# A nanobody against an ASCH domain-containing protein

The surface this nanobody covers on its target, an ASCH domain-containing protein, consists of a helix and the loops beside it. Charged side chains lie next to aromatic and aliphatic ones, so the binder meets two kinds of chemistry in a small space.

Target sequence: MPILGFTVFKNEILNGEKRQTIRKARKIPIKVGDTLYLHWKLRTKQCELLKVVKCTEAIRLRYSDFCDDEDIARRDGFENAVQMKEWFEKRYAPKPDDLFDVIRW

Starting nanobody: QVQLVESGGGLVQAGGSLRLSCAASGITDDIGRLGWYRQAPGKERELVAGITTVRGDTYYADSVKGRFTISRDNAKNTVYLQMNSLKPEDTAVYYCAAGGYFRGQVDYWGQGTQVTVSS

Here is the predicted structure of the unmutated complex.
Amino acid sequence: MPILGFTVFKNEILNGEKRQTIRKARKIPIKVGDTLYLHWKLRTKQCELLKVVKCTEAIRLRYSDFCDDEDIARRDGFENAVQMKEWFEKRYAPKPDDLFDVIRW
Amino acid sequence: QVQLVESGGGLVQAGGSLRLSCAASGITDDIGRLGWYRQAPGKERELVAGITTVRGDTYYADSVKGRFTISRDNAKNTVYLQMNSLKPEDTAVYYCAAGGYFRGQVDYWGQGTQVTVSS
């Protein structure tokens, strides 16, 4: 039962405007039909369950496959692909072939 | 404390050029972008140009592409907006801005500098 933590987009998750997240590839992949538990500020005193949803898409991609994709960036909540790339480079310093999962609900 | 101070605004004839400067201080690691927004009377504030803080990549609103250039002084925290081929519709208050990586995440604004383009 996958738990997905968020520190940004609380209201957008609650009102259905945000329906995608990108995560490093899991050892046990999230699959279409999985029940997803969307949590606010995981591992803090403010932690709360925001939503329980069904996974509608799960796409495993290399970083190089998505880092310039404007649609993926926009769906994830970035200003554009340039800002998404900046964020991923700072956080992960990913190699082009590093695997990520695009998870939608 | 992030502080943003704009300069370089003024009155210019259509077809002319102007360079805006933004002296930025107190930039922290959670700031992913610096940029320029503008607001014309009766309109919402809109993005003009942005530059990322680590890689220095740039992006522009469609209405200014090919006419405006954002750049950053490599030595210090000064951001420039070179505005060429100015049009009356570019008339607005221009704001330097700093924020994170996500849409609508602008945490700091300058006081604004007026740009007026006359025909």

Every structure and binding effect here is a computed prediction, and however plausible, none has been measured. Residues are numbered sequentially along each chain, without an antibody numbering scheme.

Each design mutates the baseline, the best nanobody so far, and is compared with it. Mutated residues always belong to the binder, mostly to its loops CDR1, CDR2 and CDR3, and the residues they touch belong to the target.

## CDR3 and the surrounding contacts

Problem: What happens on changing arginine 33 to histidine, glycine 100 to leucine and phenylalanine 102 to valine? Arg33 forms a salt bridge with target Glu79, Gly100 grazes Gln83, and Phe102 rests against Val8, Phe9, Gly77, Phe78 and Trp87.

Solution: The calculation strongly disfavors this design and finds no reliable pose. Losing a charge pair, crowding the loop and shrinking an aromatic side chain could each contribute.

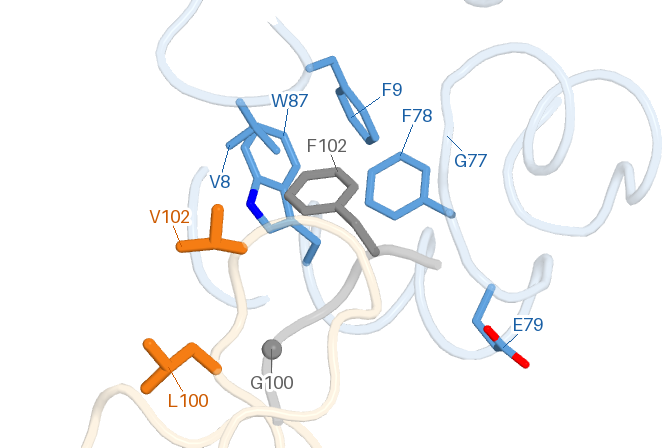
Phenylalanine 102 to valine and glycine 100 to leucine, overlaid on the baseline pose near Phe9, Phe78 and Trp87, with old side chains gray, new ones orange and target residues blue. These views use one predicted model apiece and draw its polar contacts as dashes; the text counts only contacts that most of the models share.

Problem: How do threonine 53 to leucine and tyrosine 101 to glycine fare? Thr53 only brushes the target's Glu86, while Tyr101 lies against Phe78, Glu86 and Trp87.

Solution: They are heavily disfavored, and the binder's placement becomes uncertain. Glycine removes a whole ring and loosens CDR3, which seems the likelier cause.

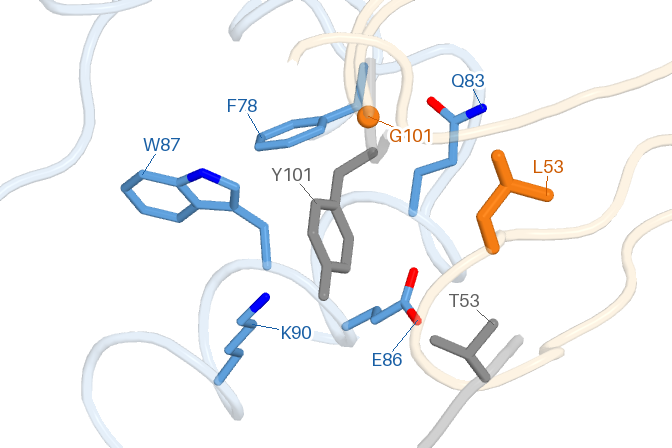
Tyrosine 101 to glycine and threonine 53 to leucine, with target Phe78, Glu86 and Trp87.

Problem: What about aspartate 30 to serine with glycine 104 to histidine? The old residues make only glancing contact, with Lys90 and Glu79 respectively.

Solution: The pair is disfavored. Ser30 holds no lasting contact, and His104 just reaches Glu12 and Glu17. Binder Tyr59 also leaves Gln83 and binder Arg103 leaves Glu79, suggesting a small shift of the interface.

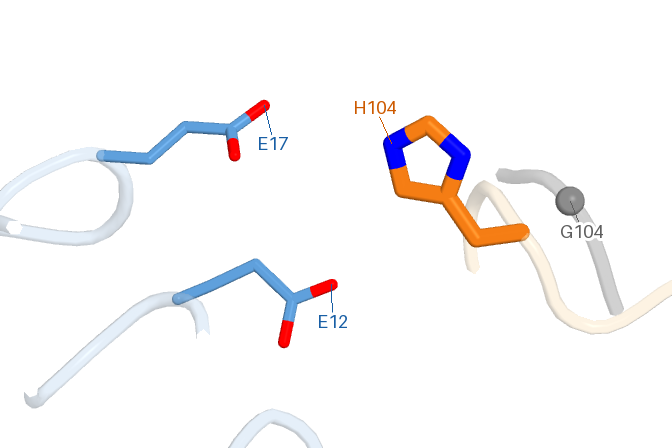
Glycine 104 to histidine, with target Glu12 and Glu17.

Problem: Suppose we change arginine 33 to tyrosine and arginine 103 to proline? Arg33 touches Glu79 and Gln83. Arg103 lies along Glu79 and hydrogen-bonds to the backbone of Arg74, Gly77 and Phe78.

Solution: The calculation disfavors this by a wide margin, with no dependable pose. Removing both positive charges near Glu79 may matter, as may the bulk of Tyr33.

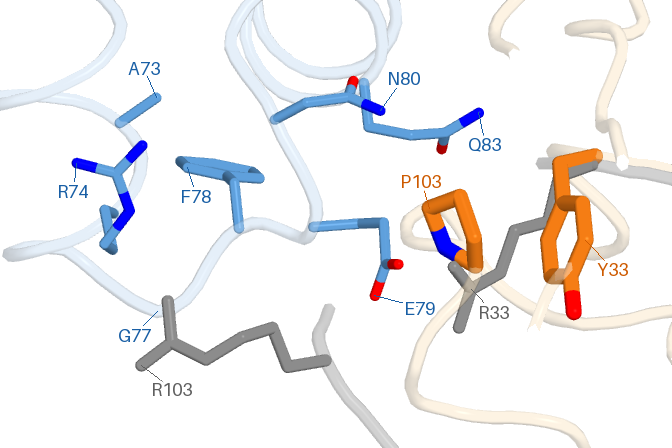
Arginine 103 to proline and arginine 33 to tyrosine, overlaid on the baseline pose near Arg74, Glu79 and Gln83.

## CDR2 and CDR3 around Glu86

Problem: What follows from aspartate 30 to tyrosine and valine 54 to isoleucine? Asp30 skims Lys90, and Val54 sits against Glu86 with a backbone hydrogen bond to it.

Solution: This design is disfavored and has no trustworthy pose. Isoleucine can make the same backbone bond, so the contacts offer no clear explanation.

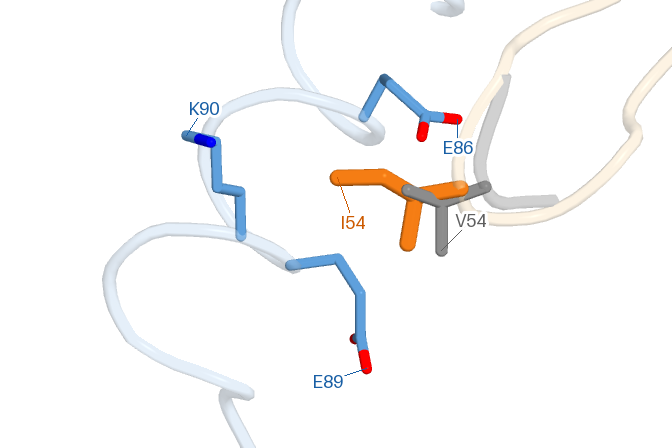
Valine 54 to isoleucine, with target Glu86, Glu89 and Lys90.

Problem: How does the calculation treat threonine 53 to serine plus tyrosine 101 to phenylalanine? Thr53 is at the edge of Glu86, and Tyr101 touches Phe78, Glu86 and Trp87.

Solution: It disfavors them and cannot place the binder confidently. Only a methyl and a hydroxyl are lost, and it is unclear which matters.

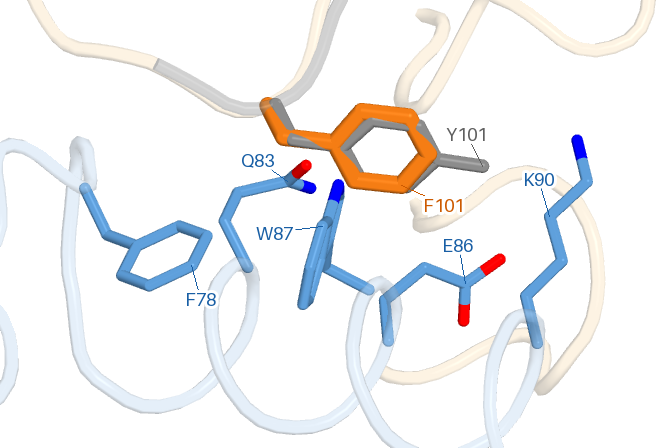
Tyrosine 101 to phenylalanine, with target Phe78, Glu86 and Trp87.

Problem: What comes of valine 54 to isoleucine, phenylalanine 102 to glycine and arginine 103 to glycine? Val54 touches Glu86, Phe102 meets the hydrophobic patch around Phe78, and Arg103 bonds to the neighbouring target backbone.

Solution: The design is strongly disfavored, without a settled pose. Adjacent glycines probably leave CDR3 floppy as well as stripped of contact surface.

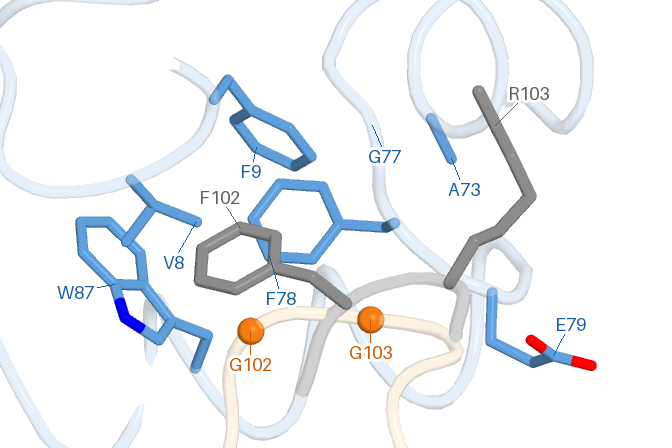
Phenylalanine 102 to glycine and arginine 103 to glycine, overlaid on the baseline pose near Phe9, Phe78 and Trp87.

Problem: What if we combine tyrosine 101 to phenylalanine, arginine 103 to proline and valine 106 to threonine? Tyr101 touches Phe78, Glu86 and Trp87, Arg103 bonds to the loop around Gly77, and Val106 has no persistent contact.

Solution: The calculation favors this design, and it becomes the baseline. Phe101 contacts Glu86, Trp87 and Lys90, Pro103 nestles against Phe9, Phe78, Glu79 and Gln83, and Thr106 stays off the target.

Elsewhere in the binder, Asp29 trades its backbone hydrogen bond to Lys90 for a salt bridge, Val54 gains Glu89 and Lys90, and Arg33 loses its Glu79 salt bridge and Gln83 contact. Proline may stiffen CDR3 while adding nonpolar packing. Yet Phe101 and Pro103 each appeared in a disfavored design, so the credit belongs to the combination.

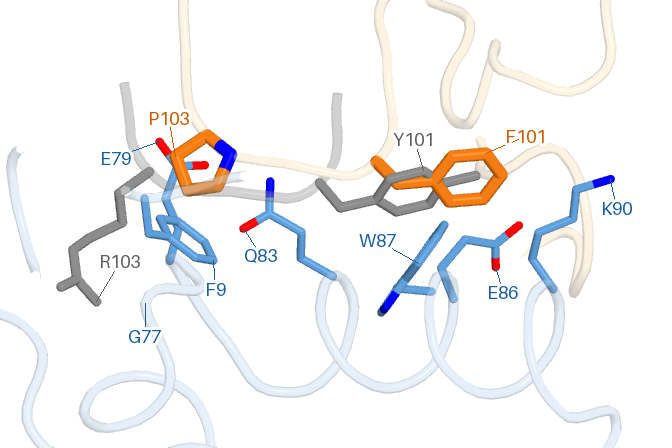
Arginine 103 to proline and tyrosine 101 to phenylalanine, with target Phe9, Gln83, Trp87 and Lys90.

## Lys90 and the helix face

Problem: Where do aspartate 29 to tyrosine and phenylalanine 102 to methionine lead? Asp29 now pairs with Lys90, and Phe102 contacts Val8, Phe9, Phe78 and Trp87.

Solution: To a sharply disfavored design with no reliable pose. Tyrosine cannot form the salt bridge, and flexible methionine may stand in poorly for a flat ring.

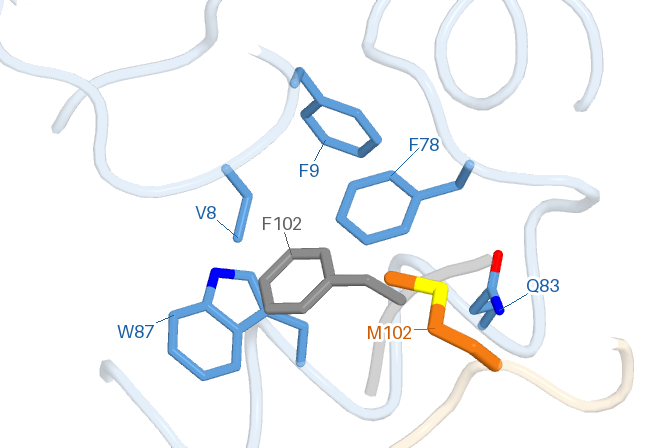
Phenylalanine 102 to methionine, overlaid on the baseline pose near Val8, Phe9, Phe78 and Trp87.

Problem: How do aspartate 29 to arginine, threonine 52 to tyrosine and arginine 55 to tyrosine compare? Asp29 pairs with Lys90, Thr52 hydrogen-bonds to Glu86, and Arg55 lies across Glu86, Glu89 and the like-charged Lys85.

Solution: They are strongly disfavored, and no convincing pose emerges. Arg29 would put a positive charge by Lys90, while the tyrosines may crowd the helix.

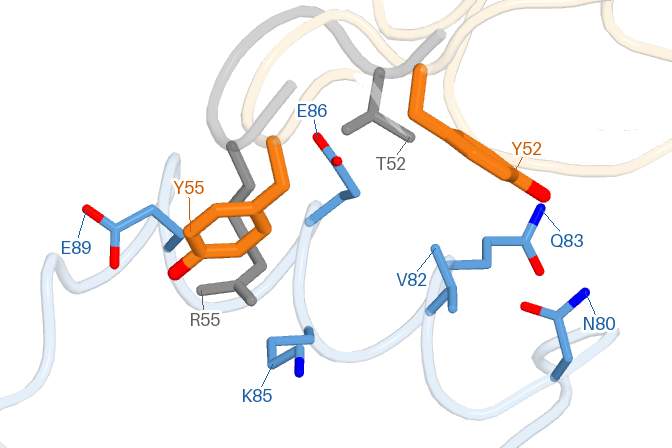
Arginine 55 to tyrosine and threonine 52 to tyrosine, with target Lys85, Glu86 and Glu89.

Problem: What about threonine 53 to serine, valine 54 to serine and phenylalanine 101 to tyrosine? Thr53 and Val54 bond to Glu86 through their backbones, Val54 also touches Glu89 and Lys90, and Phe101 meets Glu86, Trp87 and Lys90.

Solution: The calculation heavily disfavors the set and leaves its pose unresolved. Serine offers less packing surface, and the restored hydroxyl at 101 may not suit this baseline.

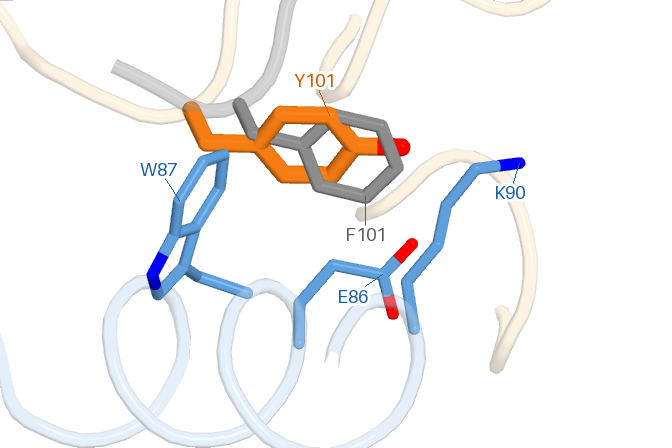
Phenylalanine 101 to tyrosine, with target Glu86, Trp87 and Lys90.

Problem: What results from glycine 32 to alanine, phenylalanine 101 to tyrosine and phenylalanine 102 to glycine? Gly32 grazes Glu86, and the phenylalanines both press on Trp87.

Solution: This is disfavored by a large margin, with no credible placement. Vacating the hydrophobic patch is a plausible cause, though the other mutations may share the blame.

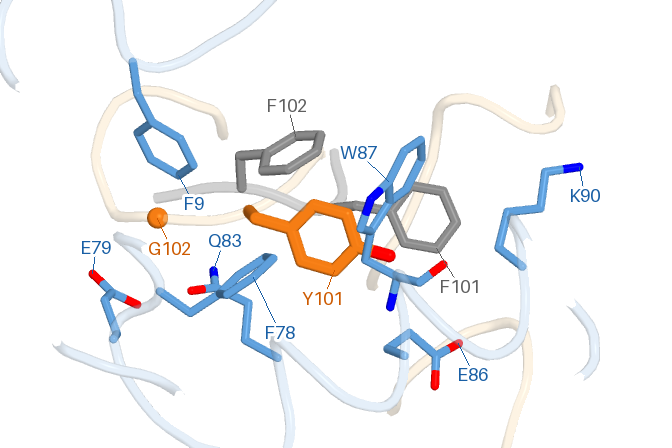
Phenylalanine 101 to tyrosine and phenylalanine 102 to glycine, overlaid on the baseline pose near Phe78, Trp87 and Lys90.

## Around Val82

Problem: How do aspartate 57 to valine and glycine 104 to lysine fare? Asp57 only brushes the target's Val82, and Gly104 has no consistent contact.

Solution: They are favored by the calculation and carry forward as the new baseline. Val57 settles against Val82, while Lys104 makes no lasting contact. Binder Arg55 gains a salt bridge with Glu86 and a hydrogen bond to the Val82 backbone, though binder Thr53 loses its bond to Glu86. A nonpolar side chain probably suits Val82 better than a carboxylate does, but Lys104 could help indirectly.

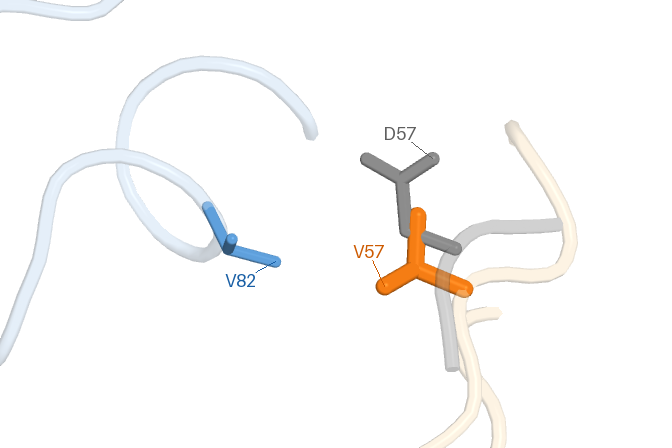
Aspartate 57 to valine, with target Val82.

Problem: What happens with valine 57 to aspartate and phenylalanine 101 to tyrosine? Val57 rests on Val82, and Phe101 on Glu86, Trp87 and Lys90.

Solution: The calculation strongly disfavors restoring these starting residues, and the pose is no longer dependable. Both add polar groups at packing contacts, though their effects cannot be separated.

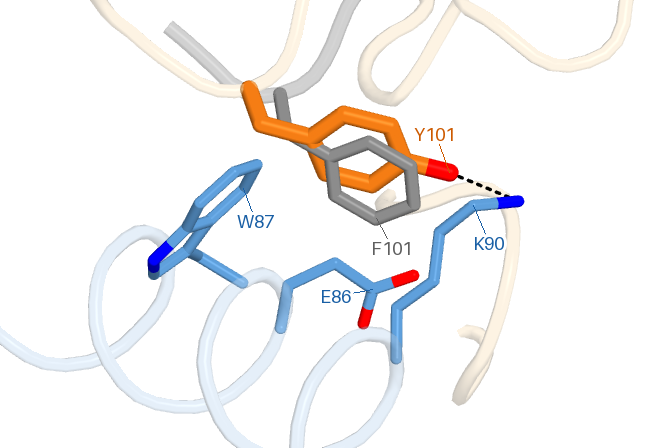
Phenylalanine 101 to tyrosine, with target Glu86, Trp87 and Lys90.

## The helix and the Phe78 patch

Problem: What do glycine 32 to leucine, threonine 52 to serine and phenylalanine 102 to leucine do? Gly32 skims Glu86, Thr52 hydrogen-bonds to it, and Phe102 covers Val8, Phe9, Phe78 and Trp87.

Solution: They are heavily disfavored, yielding no firm pose. Leu102 is hydrophobic but lacks an aromatic face, and Leu32 may need more room than is available.

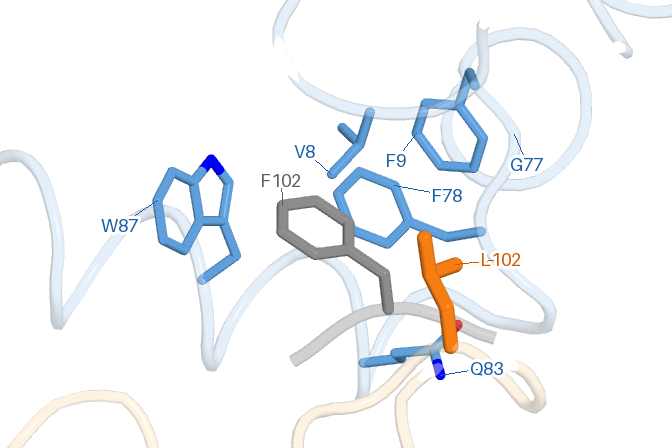
Phenylalanine 102 to leucine, overlaid on the baseline pose near Phe9, Phe78 and Trp87.

Problem: Suppose we change aspartate 29 to glycine, glycine 32 to methionine and arginine 55 to phenylalanine? Asp29 pairs with Lys90, Gly32 lies near Glu86, and Arg55 bonds to Glu86 and the Val82 backbone.

Solution: The result is strongly disfavored and its placement uncertain. Giving up the salt bridges to the helix is a likely contributor.

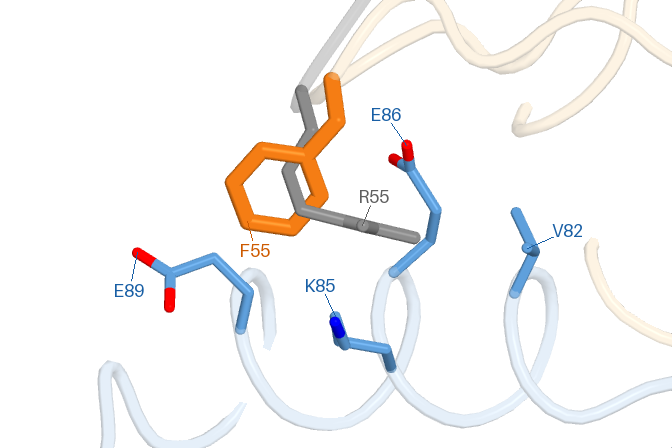
Arginine 55 to phenylalanine, with target Val82, Lys85, Glu86 and Glu89.

Problem: What about phenylalanine 102 to arginine with threonine 106 to tyrosine? Phe102 occupies the hydrophobic patch, whereas Thr106 has no regular target contact.

Solution: The calculation sharply disfavors them and gives no reliable pose. Putting a charge among nonpolar side chains is probably costly.

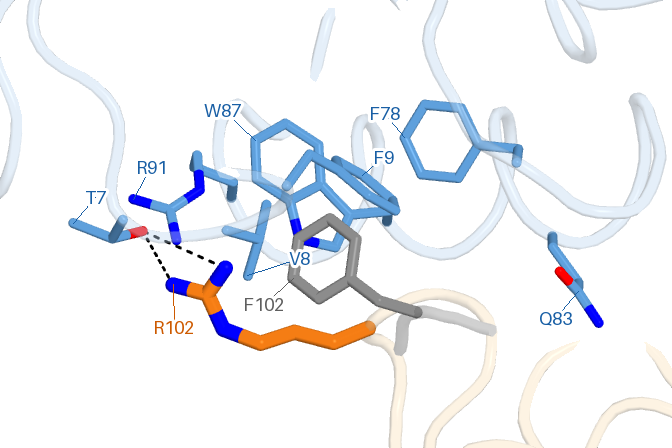
Phenylalanine 102 to arginine, with target Phe9, Phe78, Trp87 and Arg91.

Problem: How do threonine 52 to arginine and phenylalanine 102 to leucine compare with the baseline? Thr52 hydrogen-bonds to Glu86, and Phe102 lies against Val8, Phe9, Phe78 and Trp87.

Solution: They are disfavored by a wide margin, without a convincing pose. Arginine complements Glu86 in charge but may be too long here, and leucine again removes the ring.

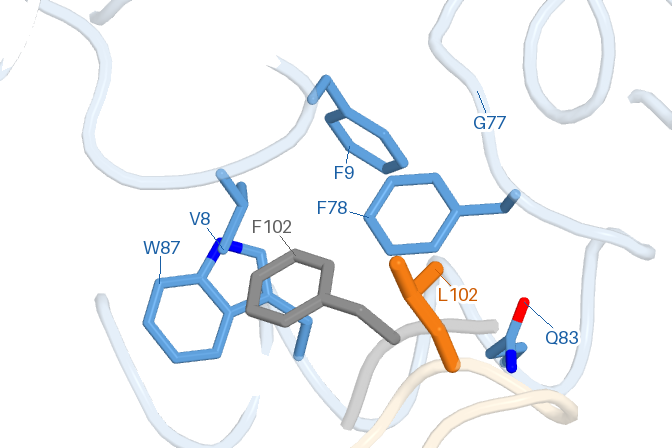
Phenylalanine 102 to leucine, overlaid on the baseline pose near Val8, Phe78 and Trp87.

Problem: What follows from arginine 55 to phenylalanine, glycine 56 to leucine and phenylalanine 102 to serine? Arg55 pairs with Glu86, Gly56 grazes it, and Phe102 sits in the hydrophobic patch.

Solution: This design is strongly disfavored and cannot be placed with confidence. It likely suffers from putting nonpolar groups by a charged helix face and a polar group on nonpolar surface.

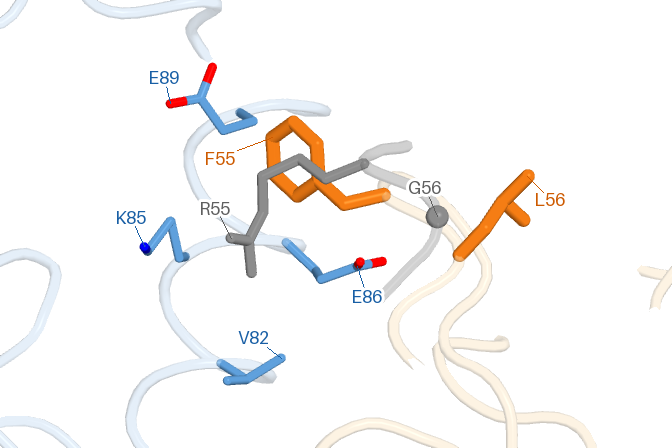
Arginine 55 to phenylalanine and glycine 56 to leucine, with target Val82, Lys85 and Glu86.

## What this target wants

The best design carries aspartate 57 to valine, tyrosine 101 to phenylalanine, arginine 103 to proline, glycine 104 to lysine and valine 106 to threonine. The calculation favors it strongly over the start, with moderate confidence in the modelled interface.

Final nanobody: QVQLVESGGGLVQAGGSLRLSCAASGITDDIGRLGWYRQAPGKERELVAGITTVRGVTYYADSVKGRFTISRDNAKNTVYLQMNSLKPEDTAVYYCAAGGFFPKQTDYWGQGTQVTVSS

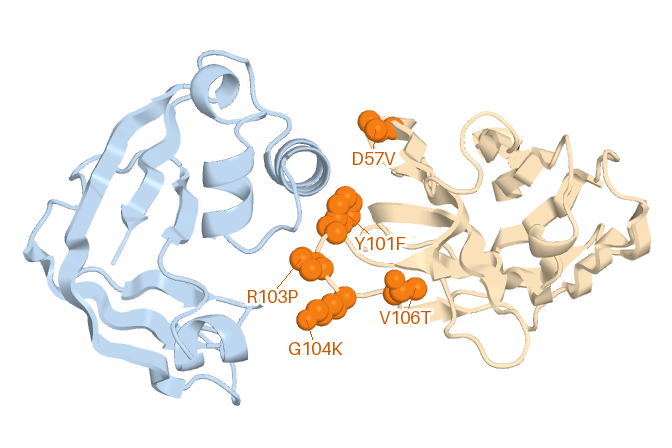
The final complex, with the target pale blue, the binder pale orange and side chains that differ from the start as orange spheres.

The predictions favor a nonpolar CDR3 tip: Phe102 against the target's Val8, Phe9, Phe78 and Trp87, flanked by Phe101 on the helix and Pro103 near Phe78 and Gln83. Every design replacing Phe102 is strongly disfavored, although none changes it alone.

Along the helix, they favor matching each target residue's chemistry. Glu86 takes a hydrogen bond from the binder's small Thr52, a backbone bond from Val54 and a salt bridge from Arg55. Lys90 pairs with the binder's acidic Asp29, and Val82 meets its nonpolar Val57.

The predictions argue against losing those charge pairs, adding bulk at binder positions 32 and 52, or restoring tyrosine at 101 once Pro103 is present. Since every design changes several residues, these preferences are best read in combination.